Researcher: The target is a tubby C-terminal domain-like protein from the Bacillus subtilis group.

Target sequence: MGVYSFRKPILKKSKKKINIFNENQTVIGSIQRFYKNKIEFIIDNIFDEFFVNIEVFDENQVSIAKATEILSVNTFLRSKWKLEYNGNKEMIISDITKIKTNPIFQITIGQNQYRLEKDFADKRVRIVNTEKECIATITYDKLIPPTTITINLNKDEEELSITLISCIYYIFLLKD

Starting minibinder: DREILAKLRLAIEIAERLLAEEQQSPNAGSPASQRFIAEAKEYLRVLREIYRVVQAQVEADEQENHQ

Folding the sequences together gives this model.
Amino acid sequence: MGVYSFRKPILKKSKKKINIFNENQTVIGSIQRFYKNKIEFIIDNIFDEFFVNIEVFDENQVSIAKATEILSVNTFLRSKWKLEYNGNKEMIISDITKIKTNPIFQITIGQNQYRLEKDFADKRVRIVNTEKECIATITYDKLIPPTTITINLNKDEEELSITLISCIYYIFLLKD
Amino acid sequence: DREILAKLRLAIEIAERLLAEEQQSPNAGSPASQRFIAEAKEYLRVLREIYRVVQAQVEADEQENHQ
């Protein structure tokens, strides 16, 4: 539980490492966009945000997770990410949006499922579990840079750390 | 959308050029170069299939508009 924040990069294609802060302005982790090779970067420039891969770091700047976009004919219209963390564990993030004004990502971790949801005209984004309990509420202070993202962690979930939540939201932000 | 087809064609052409350049490189035998070549071939396979699917959709939409 608690309040966390990070600064949104000015440029969408930024590969700058983004620090995640707690309420005391202590760095508790980082996220960073990357491309696997120069072809991904070029295709991303042609299509705008066609490849969104995010690496996650702990407070000691050690890589603890990578989210990589799955490229296939099936995922061209409905993006998916595979996130590998803590060695052998994995998360699948799927864009399951039915109506574009109400985007929805489904997050699957083993037998647990969560959703990242945004309602029409609401700048807040929520992460909920299958019992509709709110895990986190995410918002931004302003549209014009510098923009600060604020994450209110309302319920602790063992599988959803603040660094993973930040990663999931950053993917959502870049794909929007 | 014909804009998507144009972007797909551009992406395919650039990927084809980069693949050919890497295959002609003095370092083409290296593990890093071989990994890039394998990745580029897979990206091309997927992009070409996406192009085919999108092209068929555009053609179907154009036929519907003529009925």

Modeller: All structures and binding effects here are computed predictions, not experimental findings.

Researcher: Claim: the binder mutant F36L binds better than the starting design. Agree or disagree?

Modeller: Disagree; it is predicted to bind worse. F36, on the binder's second helix, rests against target N37, K38 and I39. Leucine loses K38, and a new hydrogen bond from binder Y43 to target N37 does not compensate. The broader aromatic ring probably covers this patch better.

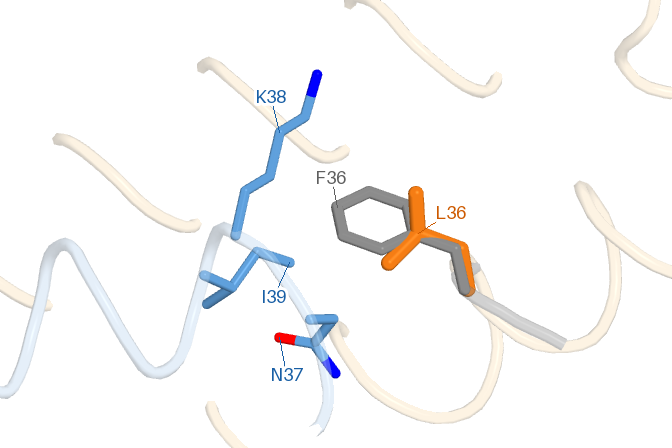
F36L beside target N37, K38 and I39, with the old side chain gray, the new one orange and target residues blue. In every panel, a dashed line is a polar contact in that particular model; some don't hold up in repeat predictions, and the text doesn't count them.

Researcher: Is L8I/A11E/A15N/Y43F likely to hurt the interaction?

Modeller: Yes, predicted binding is far worse, with no reliable placement of the binder. In the starting design, first-helix L8 and A15 meet target F47 and I39, while A11 grazes target I43, I46 and F47. Polar groups facing this greasy surface may be costly, as may losing the hydroxyl that bonds binder Y43 to target E40. The effects cannot be separated.

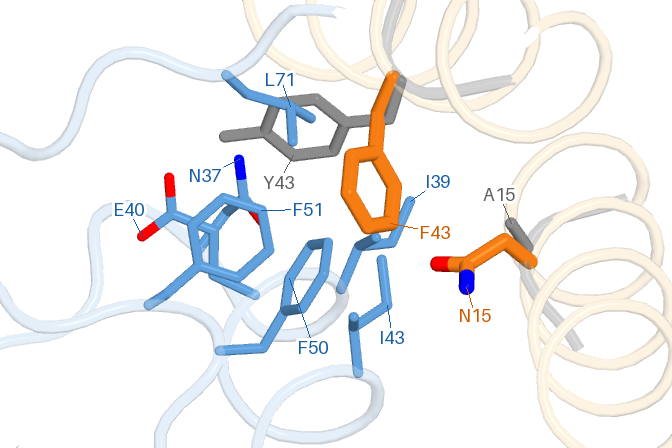
Y43F and A15N overlaid on the earlier pose, near target N37, I39, E40, I43 and L71.

Researcher: How does K7L/A11K fare against the starting design?

Modeller: Far worse in the prediction, and its pose is uncertain. Binder K7 originally lies along target I46 and F47. Leucine could plausibly do likewise, so I suspect the long, charged lysine in A11's hydrophobic niche, though neither substitution is isolated.

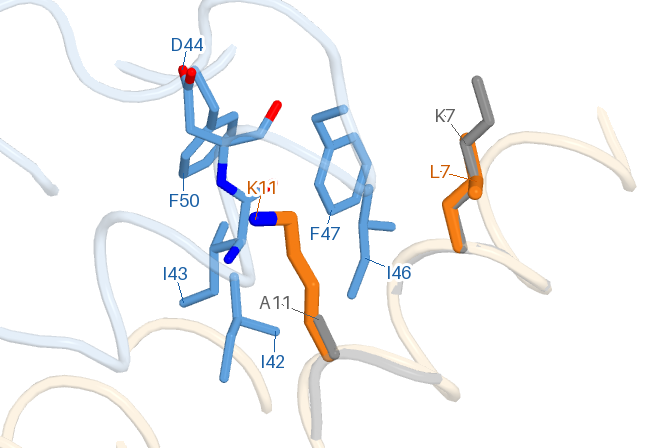
K7L and A11K overlaid on the earlier pose, near target I43, I46 and F47.

Researcher: Is binding enhanced by E39Q?

Modeller: No, predicted binding is essentially unaltered. Both glutamate and glutamine at this second-helix position hydrogen-bond to target N37, so the charge appears dispensable.

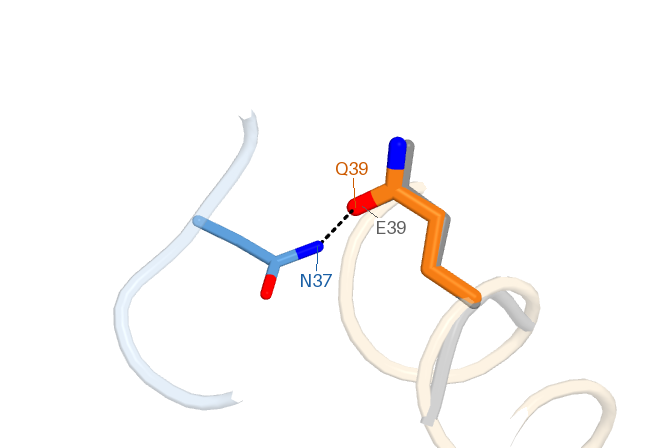
E39Q beside target N37.

Researcher: Does L47A bring about stronger binding?

Modeller: No, modelled binding weakens. L47, on the second helix, only brushes target I43, and alanine makes no lasting contact. That small loss hardly explains the result; leucine may also brace the binder's helices.

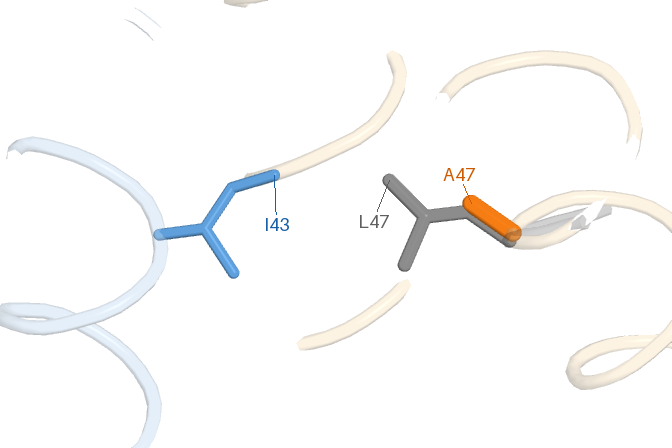
L47A beside target I43.

Researcher: What is the expected effect of I4V?

Modeller: Essentially no change is expected. Early in the first helix, I4 skims target F47 and F76, while valine settles against F76. One branched hydrocarbon seems as suitable as the other.

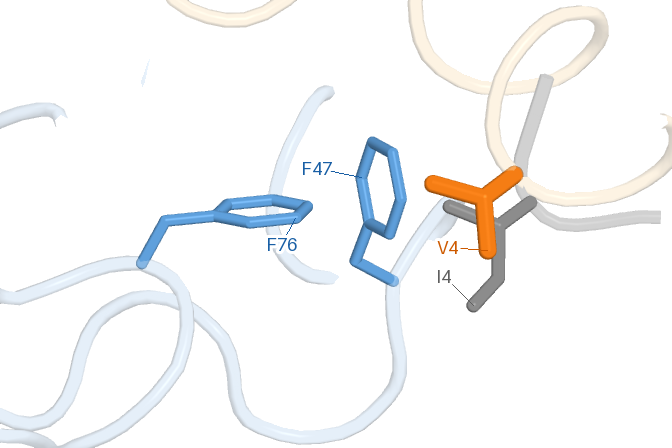
I4V beside target F47 and F76.

Researcher: Claim: E39T/Y43A binds better than the starting design. Agree or disagree?

Modeller: Disagree; it is predicted to be far worse, with no trustworthy pose. Binder Y43 normally nestles against target I39, E40 and L71 and hydrogen-bonds to E40. Alanine removes both ring and hydroxyl, while threonine may be too short to reach target N37 as E39 does. Either could contribute.

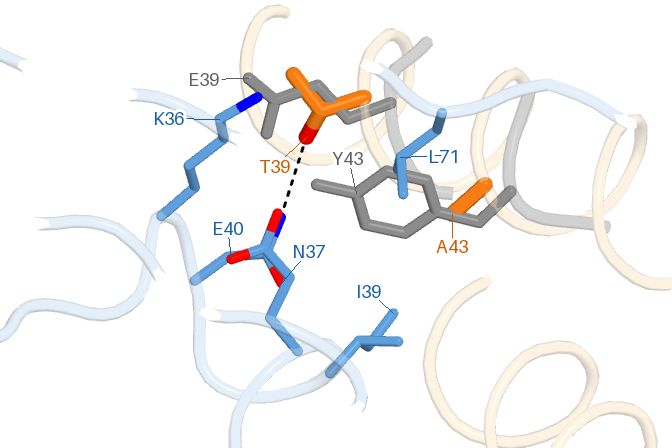
E39T and Y43A near target N37, I39, E40 and L71.

Researcher: Is L18W likely to hurt the interaction?

Modeller: No, the predicted interaction stays about the same. First-helix L18 touches target K38 and I39, and tryptophan adds I42. There seems to be room for bulk here, but no reward.

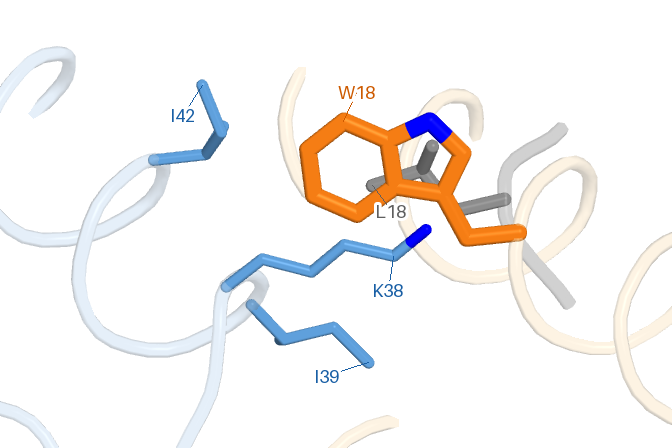
L18W beside target K38, I39 and I42.

Researcher: How does A15T fare against the starting design?

Modeller: It fares better in the prediction and becomes the best design so far. Threonine keeps alanine's contact with target I39, while binder Y43 gains contacts with target N37 and F51 and a hydrogen bond to N37. The slightly larger side chain may seat the helices more snugly. That hydrogen bond also appears with F36L, so it cannot guarantee improvement.

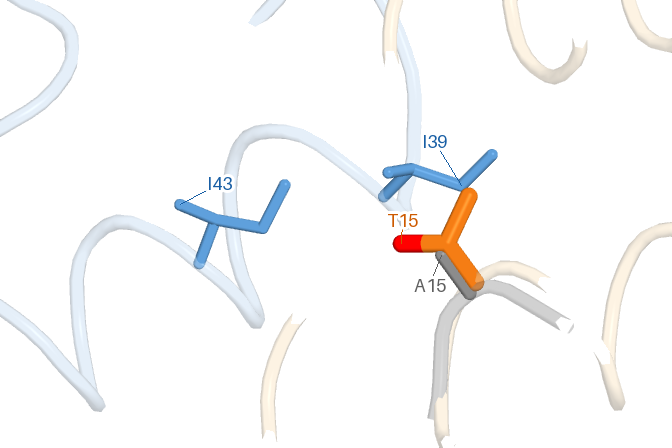
A15T beside target I39 and I43.

Researcher: With T15 carried forward, is binding enhanced by I14E?

Modeller: No, modelled binding is essentially unchanged. Glutamate leans on target I42 as this first-helix isoleucine does, presumably using its carbon stem. Binder L18 gains contact with target K38, I39 and I42, while binder Y43 sits less closely against target N37.

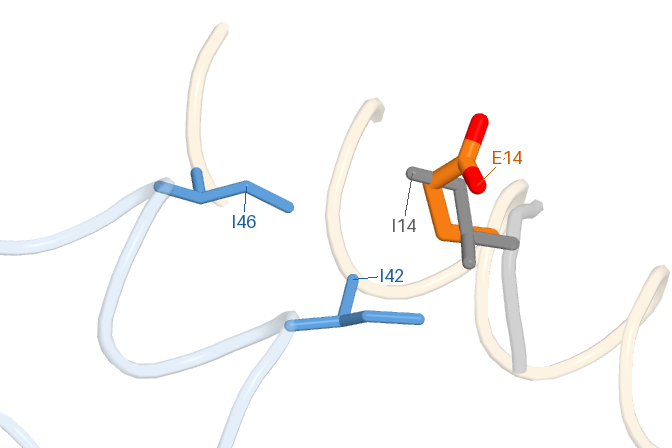
I14E beside target I42 and I46.

Researcher: Does T15F give stronger binding than the best design so far?

Modeller: No, predicted binding is far weaker. The ring reaches beyond target I39 to I42 and I43, and binder Y43 also gains target I43. However, binder L10 loses target I46, binder F36 loses target N37, and Y43's hydrogen bond to N37 disappears. Phenylalanine probably wedges the interface out of alignment.

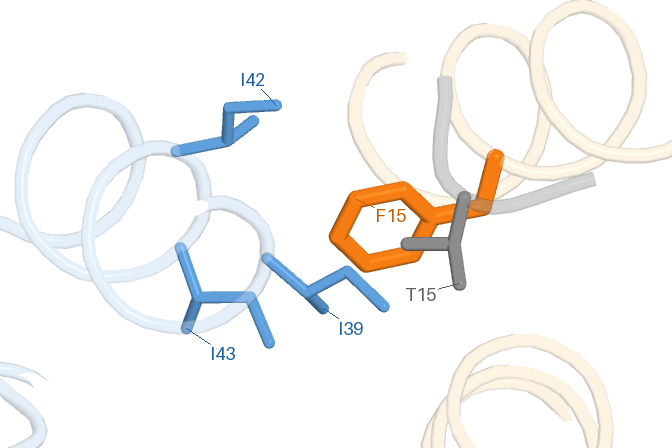
T15F beside target I39, I42 and I43.

Researcher: What is the expected effect of E39Q/V54F?

Modeller: Binding is expected to stay about level with the A15T design. Q39 preserves the hydrogen bond to target N37. Second-helix V54 grazes target F76, but phenylalanine finds no steady partner, although binder L8 now meets that same F76.

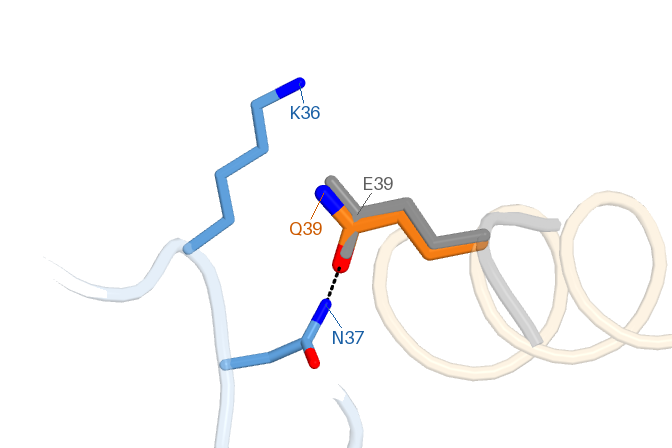
E39Q beside target K36 and N37.

Researcher: Claim: I4R/A11T binds better than the best design so far. Agree or disagree?

Modeller: Disagree; the model has it binding worse. R4 meets target F76, and T11 presses on target I43 and F47, which alanine only skims. Binder L8 and I50 gain target F76 and S72, respectively, but binder Y43 loses target N37, hydrogen bond included. Crowding at position 11 may shift the binder, though this mutant cannot establish that.

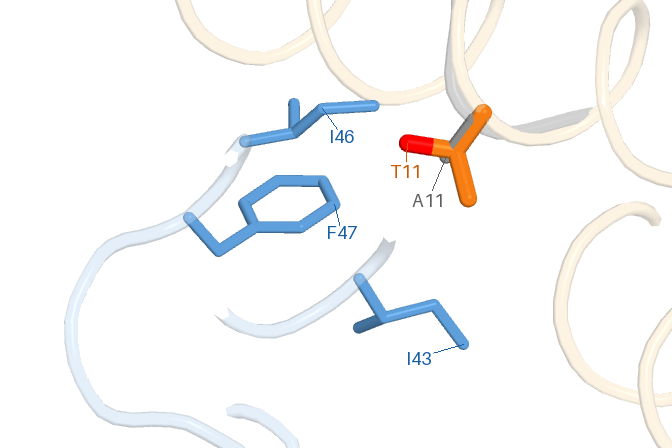
A11T beside target I43, I46 and F47.

Researcher: Is I4R/V46A likely to hurt the interaction?

Modeller: No, it is predicted to help, making this the best design so far. R4 again meets target F76. On the second helix, A46 keeps valine's contact with target L71 but gives up S72. Binder L8, A11 and L18 gain contact with target F76, F47 and K38, respectively. A smaller residue 46 may let the binder settle closer, but neither substitution earns sole credit.

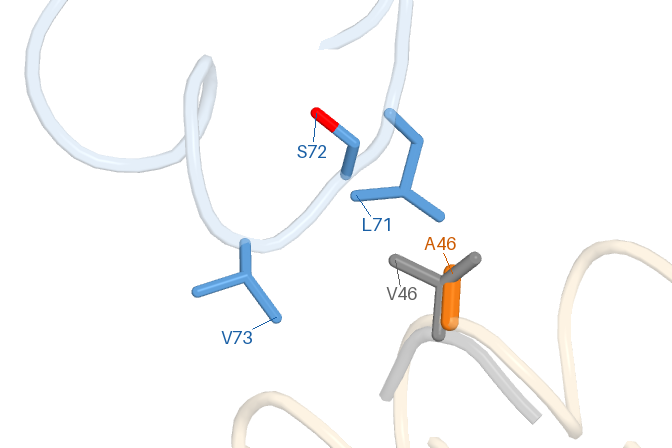
V46A beside target L71, S72 and V73.

Researcher: How does D1G/I14E/E39Q/V54F fare against that design?

Modeller: It is predicted to fare better, and all four substitutions are kept. Position 1, at the binder's tip, stays clear of the target. E14 retains target I42, Q39 retains its bond to target N37, and binder L18 gains target I39. F54 now lies against target F76 and L77, where valine has no stable contact. The last three substitutions change little in earlier mutants, so the benefit may depend on their combination, on R4 and A46, or on D1G.

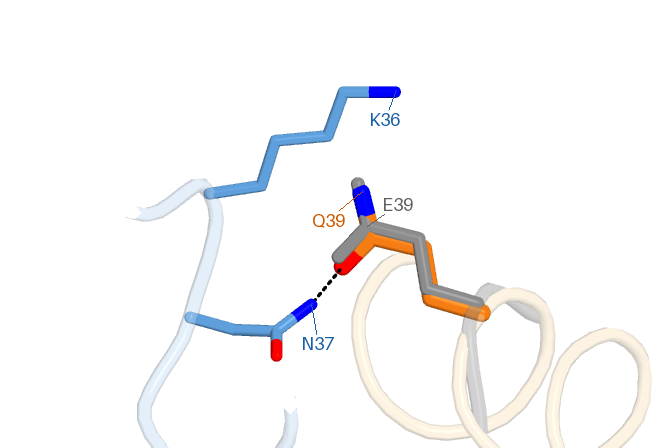
E39Q beside target K36 and N37.

Researcher: Which design is best overall?

Modeller: That last mutant, which carries D1G/I4R/I14E/A15T/E39Q/V46A/V54F. Its interface is confidently modelled, and its predicted binding is far better than the starting design's.

Final sequence: GRERLAKLRLAIEETERLLAEEQQSPNAGSPASQRFIAQAKEYLRALREIYRVFQAQVEADEQENHQ

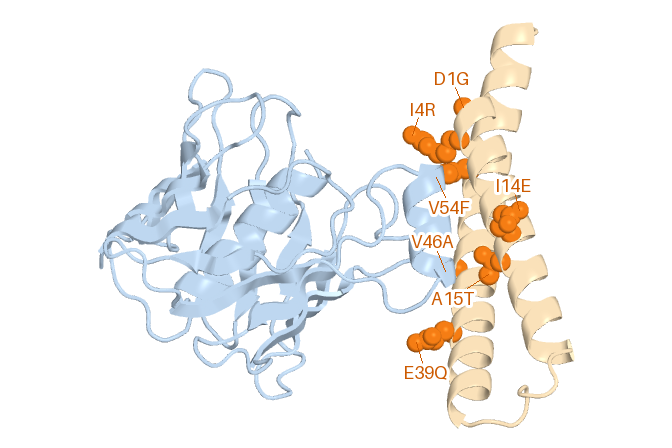
The final complex, with the target pale blue, the binder pale orange and side chains that differ from the start as orange spheres.

Researcher: What does this target want from a binder?

Modeller: The predictions favor two helices covering its hydrophobic helical face and neighboring loops. On the binder's first helix, K7, L8, L10 and A11 cover target I46 and F47, while T15 and L18 meet target I39. Position 11 seems best left as alanine, and position 15 suits a modest side chain, with threonine preferred. Positions 14 and 18 are more forgiving.

On the second helix, the predictions favor phenylalanine at 36, a hydrogen-bonding glutamate or glutamine at 39, and leucine over alanine at 47. Binder Y43 appears central, joining hydrophobic contact with hydrogen bonds to target N37 and E40, although it is never changed alone. A46, E49, I50 and F54 cover the target loop from L71 to L77, with A46 and F54 favored only in combinations.

Avoid a bulky ring at 15 and trimming F36 or L47, and be wary of enlarging or charging position 11 or replacing Y43. Extra local contact is a poor guide when it displaces the rest of the interface.